Designing a minibinder against a Pedobacter DUF4440 protein

The site on this DUF4440 domain-containing protein from Pedobacter posed a mixed chemical problem. It combined a largely hydrophobic N-terminal helix, a second helix bearing both small and charged side chains, and a mostly polar stretch of strand and loop. A binder had to cover the greasy surface without burying polar groups that lacked partners.

Target sequence: MKKIILSLLLITSCVFAKAQETASKEETEVAAVVEKLREAMISGNKSDLESVVSADLTYGHSGGKIQNKAAFVADITSKRSDFKTIELTKQSITIQNNVAIVRHVLIADTNDGGKPAHISLGVVLVLKKEKKDWKIIARRAFHAD

Starting design, a three-helix minibinder of 68 residues: SLEDIIDRLVRASKRPILIFLAILMGKSDEDSDEYKKARRLYYKLKKAKDPDEIVRIMEEVVIELGLI

A model of the two together, with the target as the first chain:
Amino acid sequence: MKKIILSLLLITSCVFAKAQETASKEETEVAAVVEKLREAMISGNKSDLESVVSADLTYGHSGGKIQNKAAFVADITSKRSDFKTIELTKQSITIQNNVAIVRHVLIADTNDGGKPAHISLGVVLVLKKEKKDWKIIARRAFHAD
Amino acid sequence: SLEDIIDRLVRASKRPILIFLAILMGKSDEDSDEYKKARRLYYKLKKAKDPDEIVRIMEEVVIELGLI
């Protein structure tokens, strides 16, 4: 019991110190929102999806189509867009005031309409801090070689 | 009980460590040793339910990432 508390304190202190070397507090908050979006796109959980995006979301597809929040959420929950796995690599986070720009490469196994595929897309996310919470206000995927 | 509180604290400690590992993965190339190590630890920790197992994996994170 006491040993577990001491271990937890030591571990969390070490991870916290390394995290501060790796990312600012705001970068960490933005990264947490991105991770929740990744998890929610795989699970298709409507509440989780809605919790990370703005009411004013614009969602740009790699082909140029723009969707609002309702259309994006519906595509994921209905499995018209069906992400089985999502890996995010080459991620950068730039923050100015209450706006964050996130760039990464999305590598995914999908099963849209029951048709398996392996895709790799460049992604830009724009987030805005609404009160205490970062929300995704724009997302654009694009083909990057 | 105190044991229940400690178990809840241990389980609650997973999330910030999972976020840290996700940040490391995001900053790395998919083919890098750093990415592969962080990914292995991420999914090992995410799957763990038993508080003693969670603490052991968290210790593994500290050792593997050289945070000693």
């Amino acid at each position: 019991m006491k040993k577990i508390i001491l271990s937890l304190l030591l571990i969390t202190s070490c991870v916290f110190a390394k995290a501060q070397e790796t990312a600012s507090k705001e970068e960490t908050e933005v990264a947490a929102v991105v991770e929740k979006l990744r998890e929610a796109m795989i699970s298709g959980n409507k509440s989780d999806l809605e919790s990370v995006v703005s009411a004013d979301l614009t969602y740009g597809h790699s082909g140029g189509k723009i969707q609002n929040k309702a259309a994006f959420v519906a595509d994921i929950t209905s499995k018209r867009s069906d992400f089985k796995t999502i890996e995010l690599t080459k991620q950068s986070i730039t923050i100015q005031n209450n706006v964050a720009i996130v760039r990464h490469v999305l590598i995914a196994d999908t099963n849209d309409g029951g048709k398996p595929a392996h895709i790799s897309l460049g992604v830009v996310l724009v987030l805005k801090k609404e009160k205490k919470d970062w929300k995704i206000i724009a997302r654009r995927a694009f083909h990057a070689d | 009980s105190l044991e229940d509180i400690i178990d809840r604290l241990v389980r609650a400690s997973k999330r910030p460590i999972l976020i840290f590992l996700a940040i490391l993965m995001g900053k790395s190339d998919e083919d890098s040793d750093e990415y592969k190590k962080a990914r292995r630890l991420y999914y090992k920790l995410k799957k763990a339910k038993d508080p003693d197992e969670i603490v052991r994996i968290m210790e593994e994170v500290v050792i593997e990432l050289g945070l000693i």

All structures were computed rather than measured, as was every verdict on whether a mutation strengthened, weakened or maintained binding. Each variant was made from the current lead, meaning the best design up to that point.

1. V10Y, R39Y and M58Y put a tyrosine into each binder helix. Val10 had grazed the target's Ile4 and Leu8, Arg39 had formed a salt bridge with its Glu87, and Met58 had rested on its Leu8 and Ile11. Together the mutations pushed predicted binding downward, and they were dropped. The variant could not be placed reliably on the target. Crowding by the rings or loss of the charge pair may have been responsible.

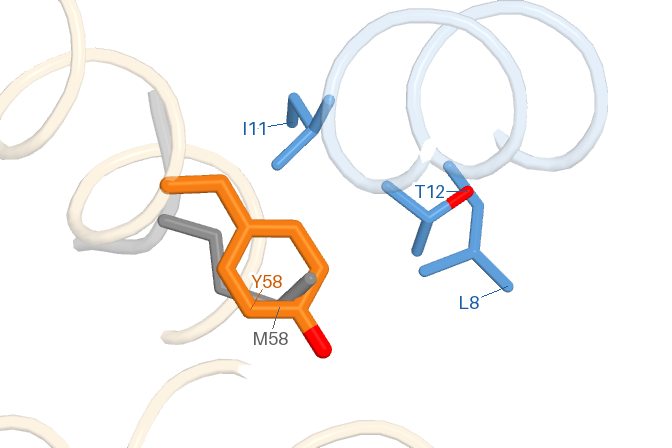
M58Y laid onto the earlier design's pose, with the old side chain in gray, the new one in orange, and target Leu8, Ile11 and Thr12 in blue. Only one of the repeated predictions is pictured each time, with dashes for its possible hydrogen bonds; the description keeps to bonds found in a majority of the models.

2. S13T, F20M and Y35K came next. Ser13 had lightly touched target Leu8 and Thr12, and Phe20 had covered target Val15, Lys18 and Ala19. Tyr35 had hydrogen-bonded to target Glu87 while leaning on Thr89 of the same strand. Predicted recognition of the target was poorer than in the starting design, which remained the lead. No trustworthy pose emerged, though removing two aromatic contacts at once was a plausible cause.

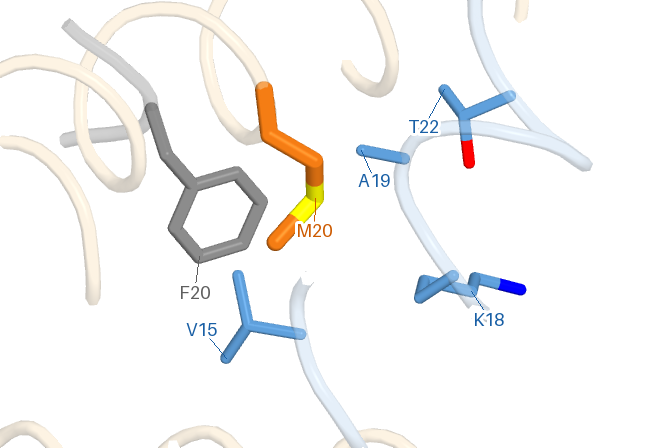
F20M beside target Val15, Lys18, Ala19 and Thr22.

3. G26A added a methyl group near the end of the binder's first helix, where Gly26 had made backbone hydrogen bonds with target Lys90 and Gln91. This variant outperformed the starting design in computed binding and became the current lead. Ala26 kept both bonds and also nestled against target Leu88 and Gln91. The methyl probably filled a small space, and alanine also favors a helix more than glycine does. This apparently outweighed lost contacts with target Thr22 and Thr28 and a lost hydrogen bond to target Glu35.

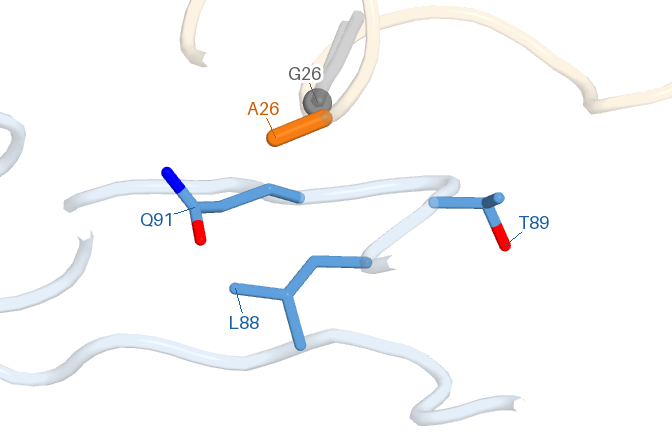
G26A with target Leu88, Thr89 and Gln91.

4. D7Y and E30K replaced two acidic residues. Asp7 had no lasting target contact, whereas Glu30, in a binder loop, had hydrogen-bonded to the target's Thr89, touched its Ile107 and paired with its Lys90. The mutations left predicted binding about where it was and were not kept. Tyr7 found no partner. Lys30 formed a salt bridge with target Glu87, so one charge pair may simply have substituted for another.

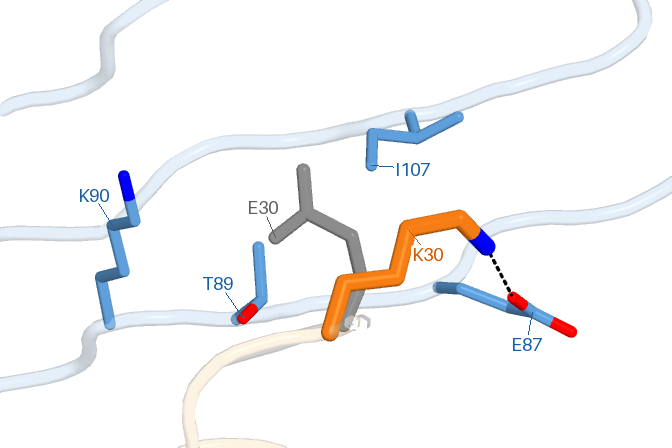
E30K among target Glu87, Thr89, Lys90 and Ile107.

5. Y35H and R39P altered two residues of the binder's second helix that had held target Glu87, Tyr35 through a hydrogen bond and Arg39 through a salt bridge. Modelled recognition was far poorer than in the current lead, and the variant was discarded. Its position on the target was uncertain. Proline has no charge and no backbone NH, so it may have both removed the bridge and disrupted the helix, while histidine may have been too short to replace tyrosine.

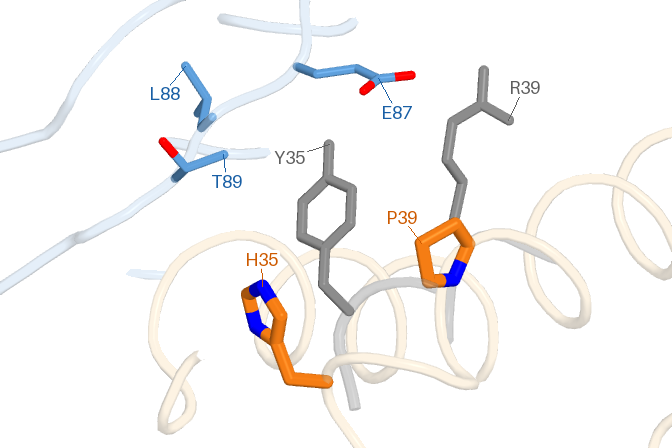
Y35H and R39P laid onto the earlier design's pose, near target Glu87, Leu88 and Thr89.

6. M25Q changed a first-helix residue that had only brushed target Leu88 and Thr89. The variant fell far short of the current lead in predicted binding, so Met25 stayed. There was no dependable pose, and such faint contacts did not explain so large a loss. One possibility was that the methionine supported hydrophobic packing that a polar amide could not maintain.

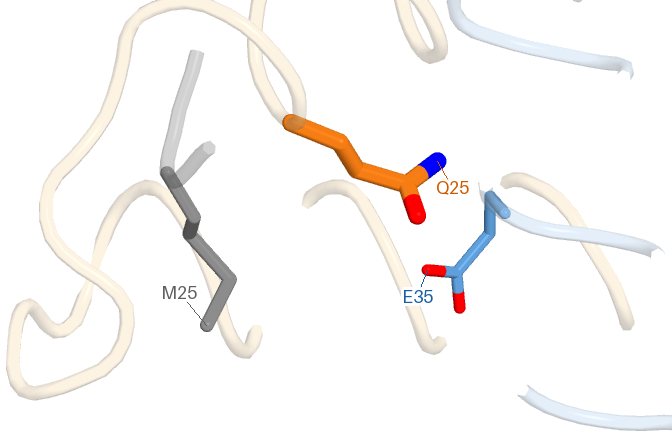
M25Q with target Glu35.

7. I19L swapped one isomer for another at a first-helix position that, in the current lead, only skimmed target Glu35. The mutation moved predicted binding upward and was carried forward. Leu19 settled against target Ala32 and Glu35, although binder Glu59 loosened from target Ile11. Leucine branches farther from the backbone, which probably suited both the binder's helix and the shallow surface over the target's alanine.

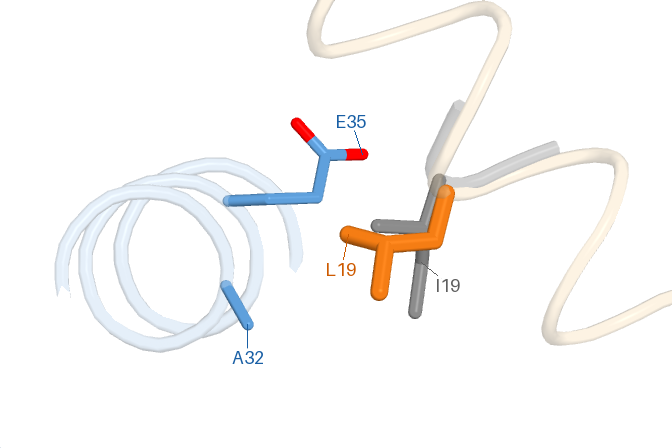
I19L next to target Ala32 and Glu35.

8. L19V, A26L and E59A were combined. Leu19 had lain against target Ala32 and Glu35, Ala26 against target Leu88 and Gln91, and third-helix Glu59 just within reach of target Ser7 and Ile11. Computed recognition was much poorer than in the current lead, and none was retained. No reliable complex was obtained. Leucine may have been too large for position 26 and valine too short for position 19, but the effects could not be separated.

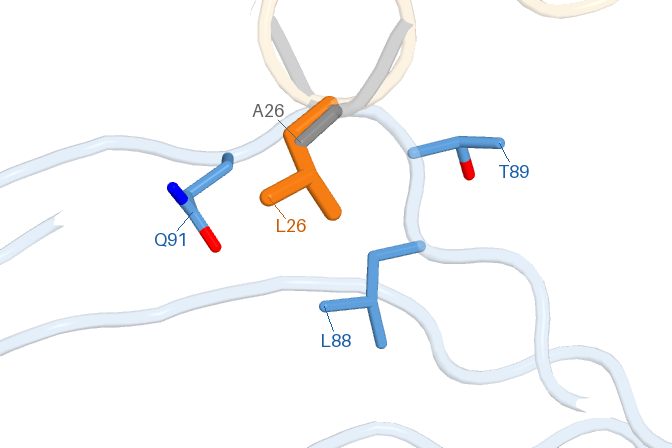
A26L laid onto the earlier design's pose, with target Leu88, Thr89 and Gln91.

9. K27R and E30N changed the end of the first helix and the following loop. Lys27 had marginal contact with target Thr22, Lys90 and Gln91, while Glu30 had engaged target Thr89, Lys90 and Ile107. The variant surpassed the current lead in predicted binding and replaced it. Arg27 lay against target Thr22 and hydrogen-bonded to it. Asn30 traded the salt bridge with target Lys90 for a hydrogen bond, and both it and binder Ser28 made backbone hydrogen bonds to target Thr89. This wider polar network likely explained the gain, though neither mutation was tested alone.

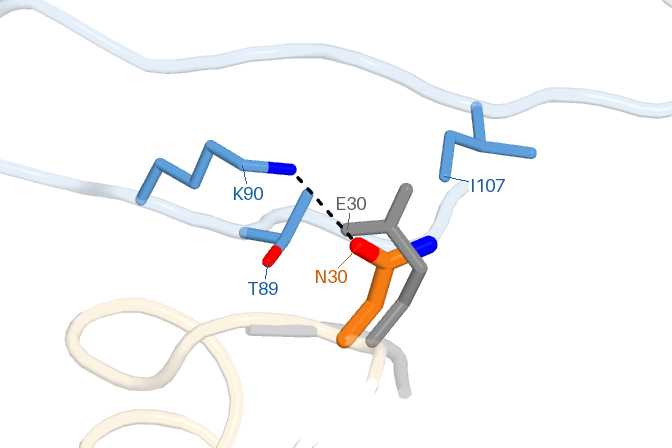
E30N with target Thr89, Lys90 and Ile107.

10. I6V, I23T and Y42W affected three separate patches. Ile6 had sat on target Met1 and Ile5, Ile23 had met target Ala31, and Tyr42 had hydrogen-bonded to target Arg38. The set pushed modelled binding downward and was rejected. Val6 kept the same partners, but Thr23 scarcely reached target Ala31, and Trp42 only grazed target Glu35 and Arg38. The loss therefore seemed more likely to stem from the smaller, polar residue at 23 or the missing hydroxyl at 42.

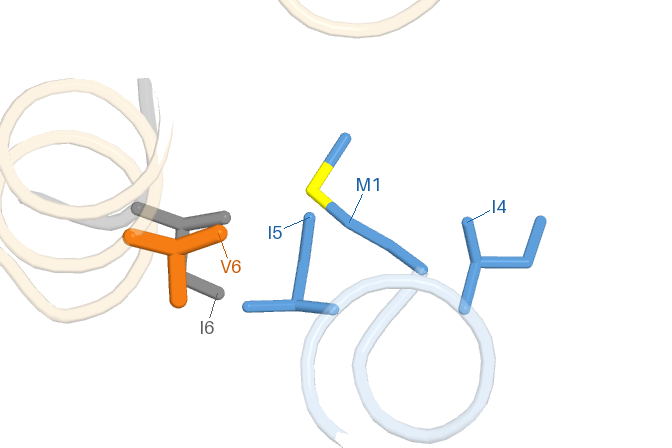
I6V beside target Met1, Ile4 and Ile5.

11. L19K, A26Q and R27A all fell in the first helix. Leu19 had contacted target Ala32 and Glu35, Ala26 had fitted against target Leu88 and Gln91, and Arg27 had bonded to target Thr22. Recognition was predicted to be far poorer than in the current lead, which stood. The variant had no well-defined placement. Glutamine may have overfilled position 26, and alanine could not have supplied the arginine's side-chain hydrogen bond.

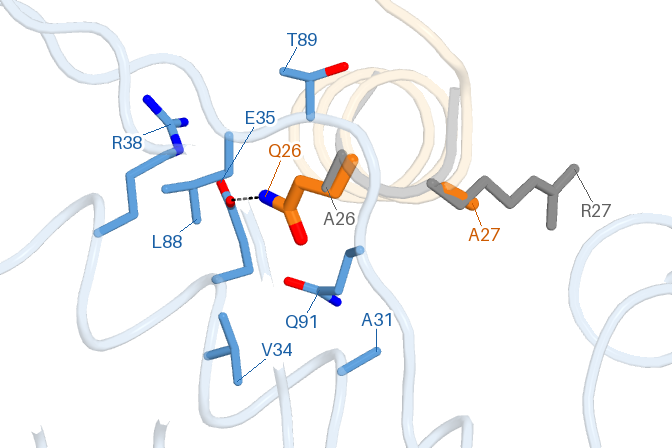
A26Q and R27A with target residues including Ala31, Glu35, Leu88 and Gln91.

12. Y42D put a short acid in place of the second-helix tyrosine that had hydrogen-bonded to target Arg38. The variant underperformed the current lead in computed binding by a wide margin and was set aside. Asp42 made no stable contact, and binder Lys46 came close to the like-charged target Arg38. Hydrogen bonds from binder Asn30 to target Lys90 and from binder Tyr43 to target Glu87 also disappeared. Aspartate was probably too short to reach the arginine and may have been repelled by target Glu35 and Glu39.

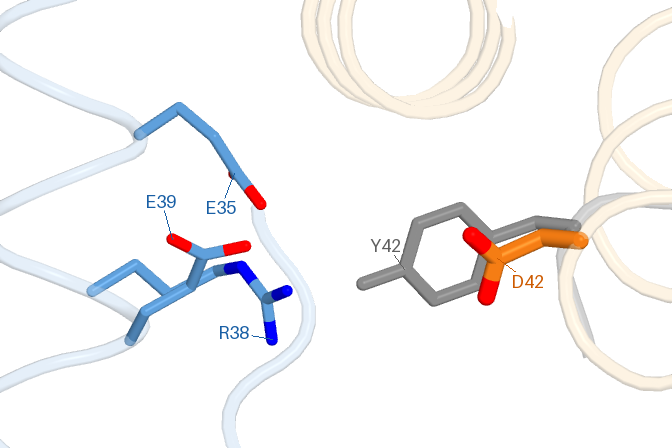
Y42D with target Glu35, Arg38 and Glu39.

13. I6V, S13A and P16I lay along the first helix. Ile6 had touched target Met1 and Ile5, Ser13 had just reached target Leu8, and Pro16 had no regular partner. The trio pushed predicted binding upward, giving a new lead. Val6 added target Ile4 to its contacts, Ala13 stayed peripheral, and Ile16 made no steady contact. Elsewhere, binder Ile17, Glu59 and Val62 gained contacts with target Ile11, Ser7 and Cys14 respectively, while binder Met58 lost target Leu8. Replacing proline and serine may have yielded a more regular helix that seated better, but no single mutation could be credited.

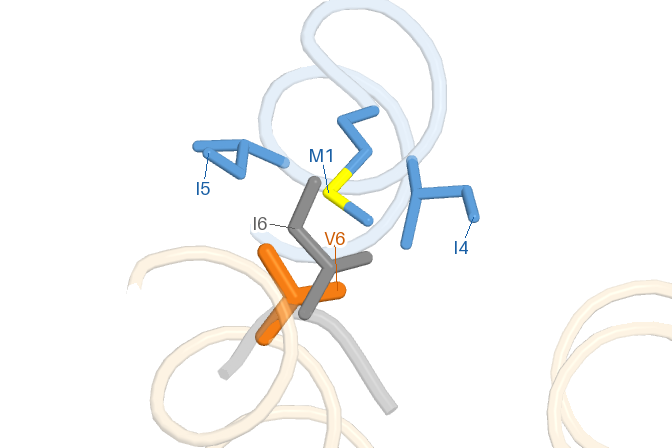
I6V with Met1, Ile4 and Ile5 at the target's N-terminus.

14. F20A and R39K removed a ring that had covered target Val15 and Lys18 and changed the cation paired with target Glu87. Expected recognition was poorer than in the current lead, so both were dropped. Lys39 preserved the salt bridge. Ala20 touched target Val15 and Phe16, and neighboring binder residues gained contacts, but the hydrogen bonds from binder Arg27 to target Thr22 and binder Asn30 to target Lys90 were lost. The helix may have shifted to fill the space left by the ring.

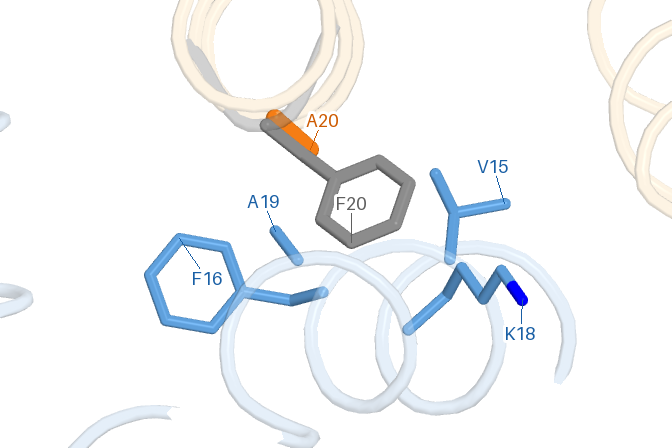
F20A near target Val15, Phe16, Lys18 and Ala19.

15. D52E lengthened a third-helix acid that had made only glancing contact with target Ile4. The variant roughly matched the current lead in predicted binding and was not adopted. Glu52 had no persistent target contact, which suggested that a change preserving the charge mattered little at this edge of the interface.

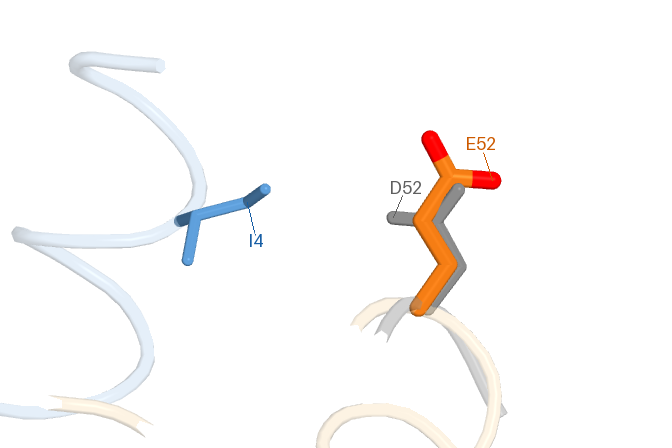
D52E and target Ile4.

16. L2F, A26V and R27L changed both ends of the first helix. Leu2 had rested on target Met1, Ala26 on target Leu88 and Gln91, and Arg27 on target Thr22. The mutations drove computed binding sharply downward and were discarded. No credible pose was found. Branched valine may have crowded the backbone hydrogen bonds at position 26, and leucine lacked the polar group with which Arg27 had bonded.

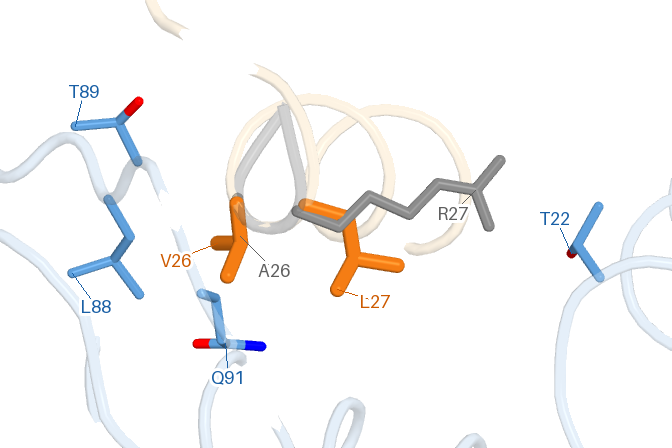
A26V and R27L with target Thr22, Leu88, Thr89 and Gln91.

17. L19R, S28N and Y43N were made together. Leu19 had covered target Ala32 and Glu35, the backbone of Ser28 had bonded to target Thr89 and Lys90, and Tyr43 had hydrogen-bonded to target Glu87. Predicted recognition was poorer than in the current lead, which was kept. Arg19 gained a salt bridge with target Glu39 but left target Ala32. Asn28 retained the backbone bonds, whereas Asn43 lost touch with the target, and binder Arg27 and Asn30 each lost a contact. The new charge pair and a few gains nearby apparently did not repay these losses.

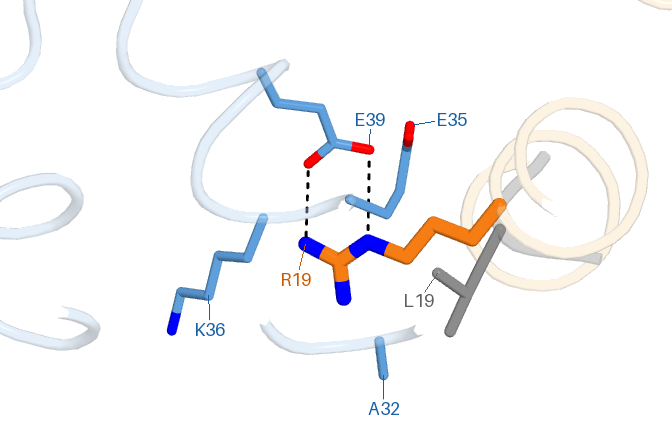
L19R among target Ala32, Glu35, Lys36 and Glu39.

The best design overall was variant 13, which carried I6V, S13A, P16I, I19L, G26A, K27R and E30N. Its predicted binding was far better than that of the starting design, and its interface was modelled with confidence.

Final sequence: SLEDIVDRLVRAAKRIILLFLAILMARSDNDSDEYKKARRLYYKLKKAKDPDEIVRIMEEVVIELGLI

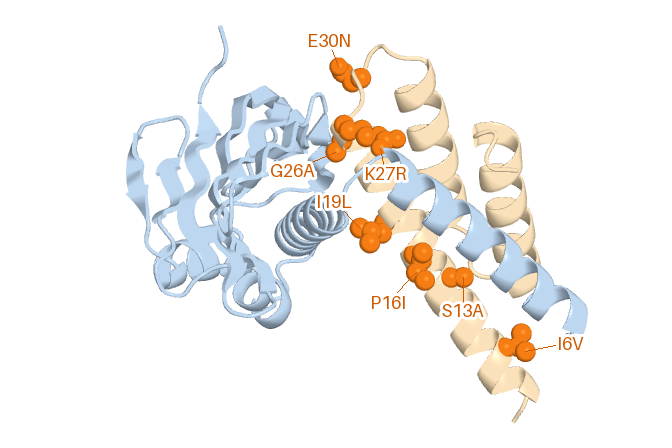
The whole final complex, with the target in pale blue, the binder in pale orange, and side chains that differ from the start as orange spheres.

Against the target's N-terminal helix, the predictions favored a hydrophobic binder face made of Leu2, Val6, Val10, Ile17, Phe20, Met58, Val62 and Leu67. Over target Ala31 and Ala32 they favored aliphatic side chains, namely leucine at binder position 19 and isoleucine at 23. Alanine suited position 26, where it added packing and preserved the backbone hydrogen bonds to target Lys90 and Gln91. The target's polar groups were best met by matching binder partners: Arg27 for its Thr22, the loop from Ser28 to Asn30 for its Thr89 and Lys90, Tyr42 for its Arg38, and Tyr35, Arg39 and Tyr43 for its Glu87.

The clearest things to avoid, each predicted from a single mutation, were glutamine in place of binder Met25 and aspartate in place of Tyr42. The predictions also disfavored every variant that put something larger than alanine at 26, put a charged or shorter residue at 19, removed the ring at 20, or replaced a partner of target Glu87. Those changes always came with others, so their individual costs remained uncertain.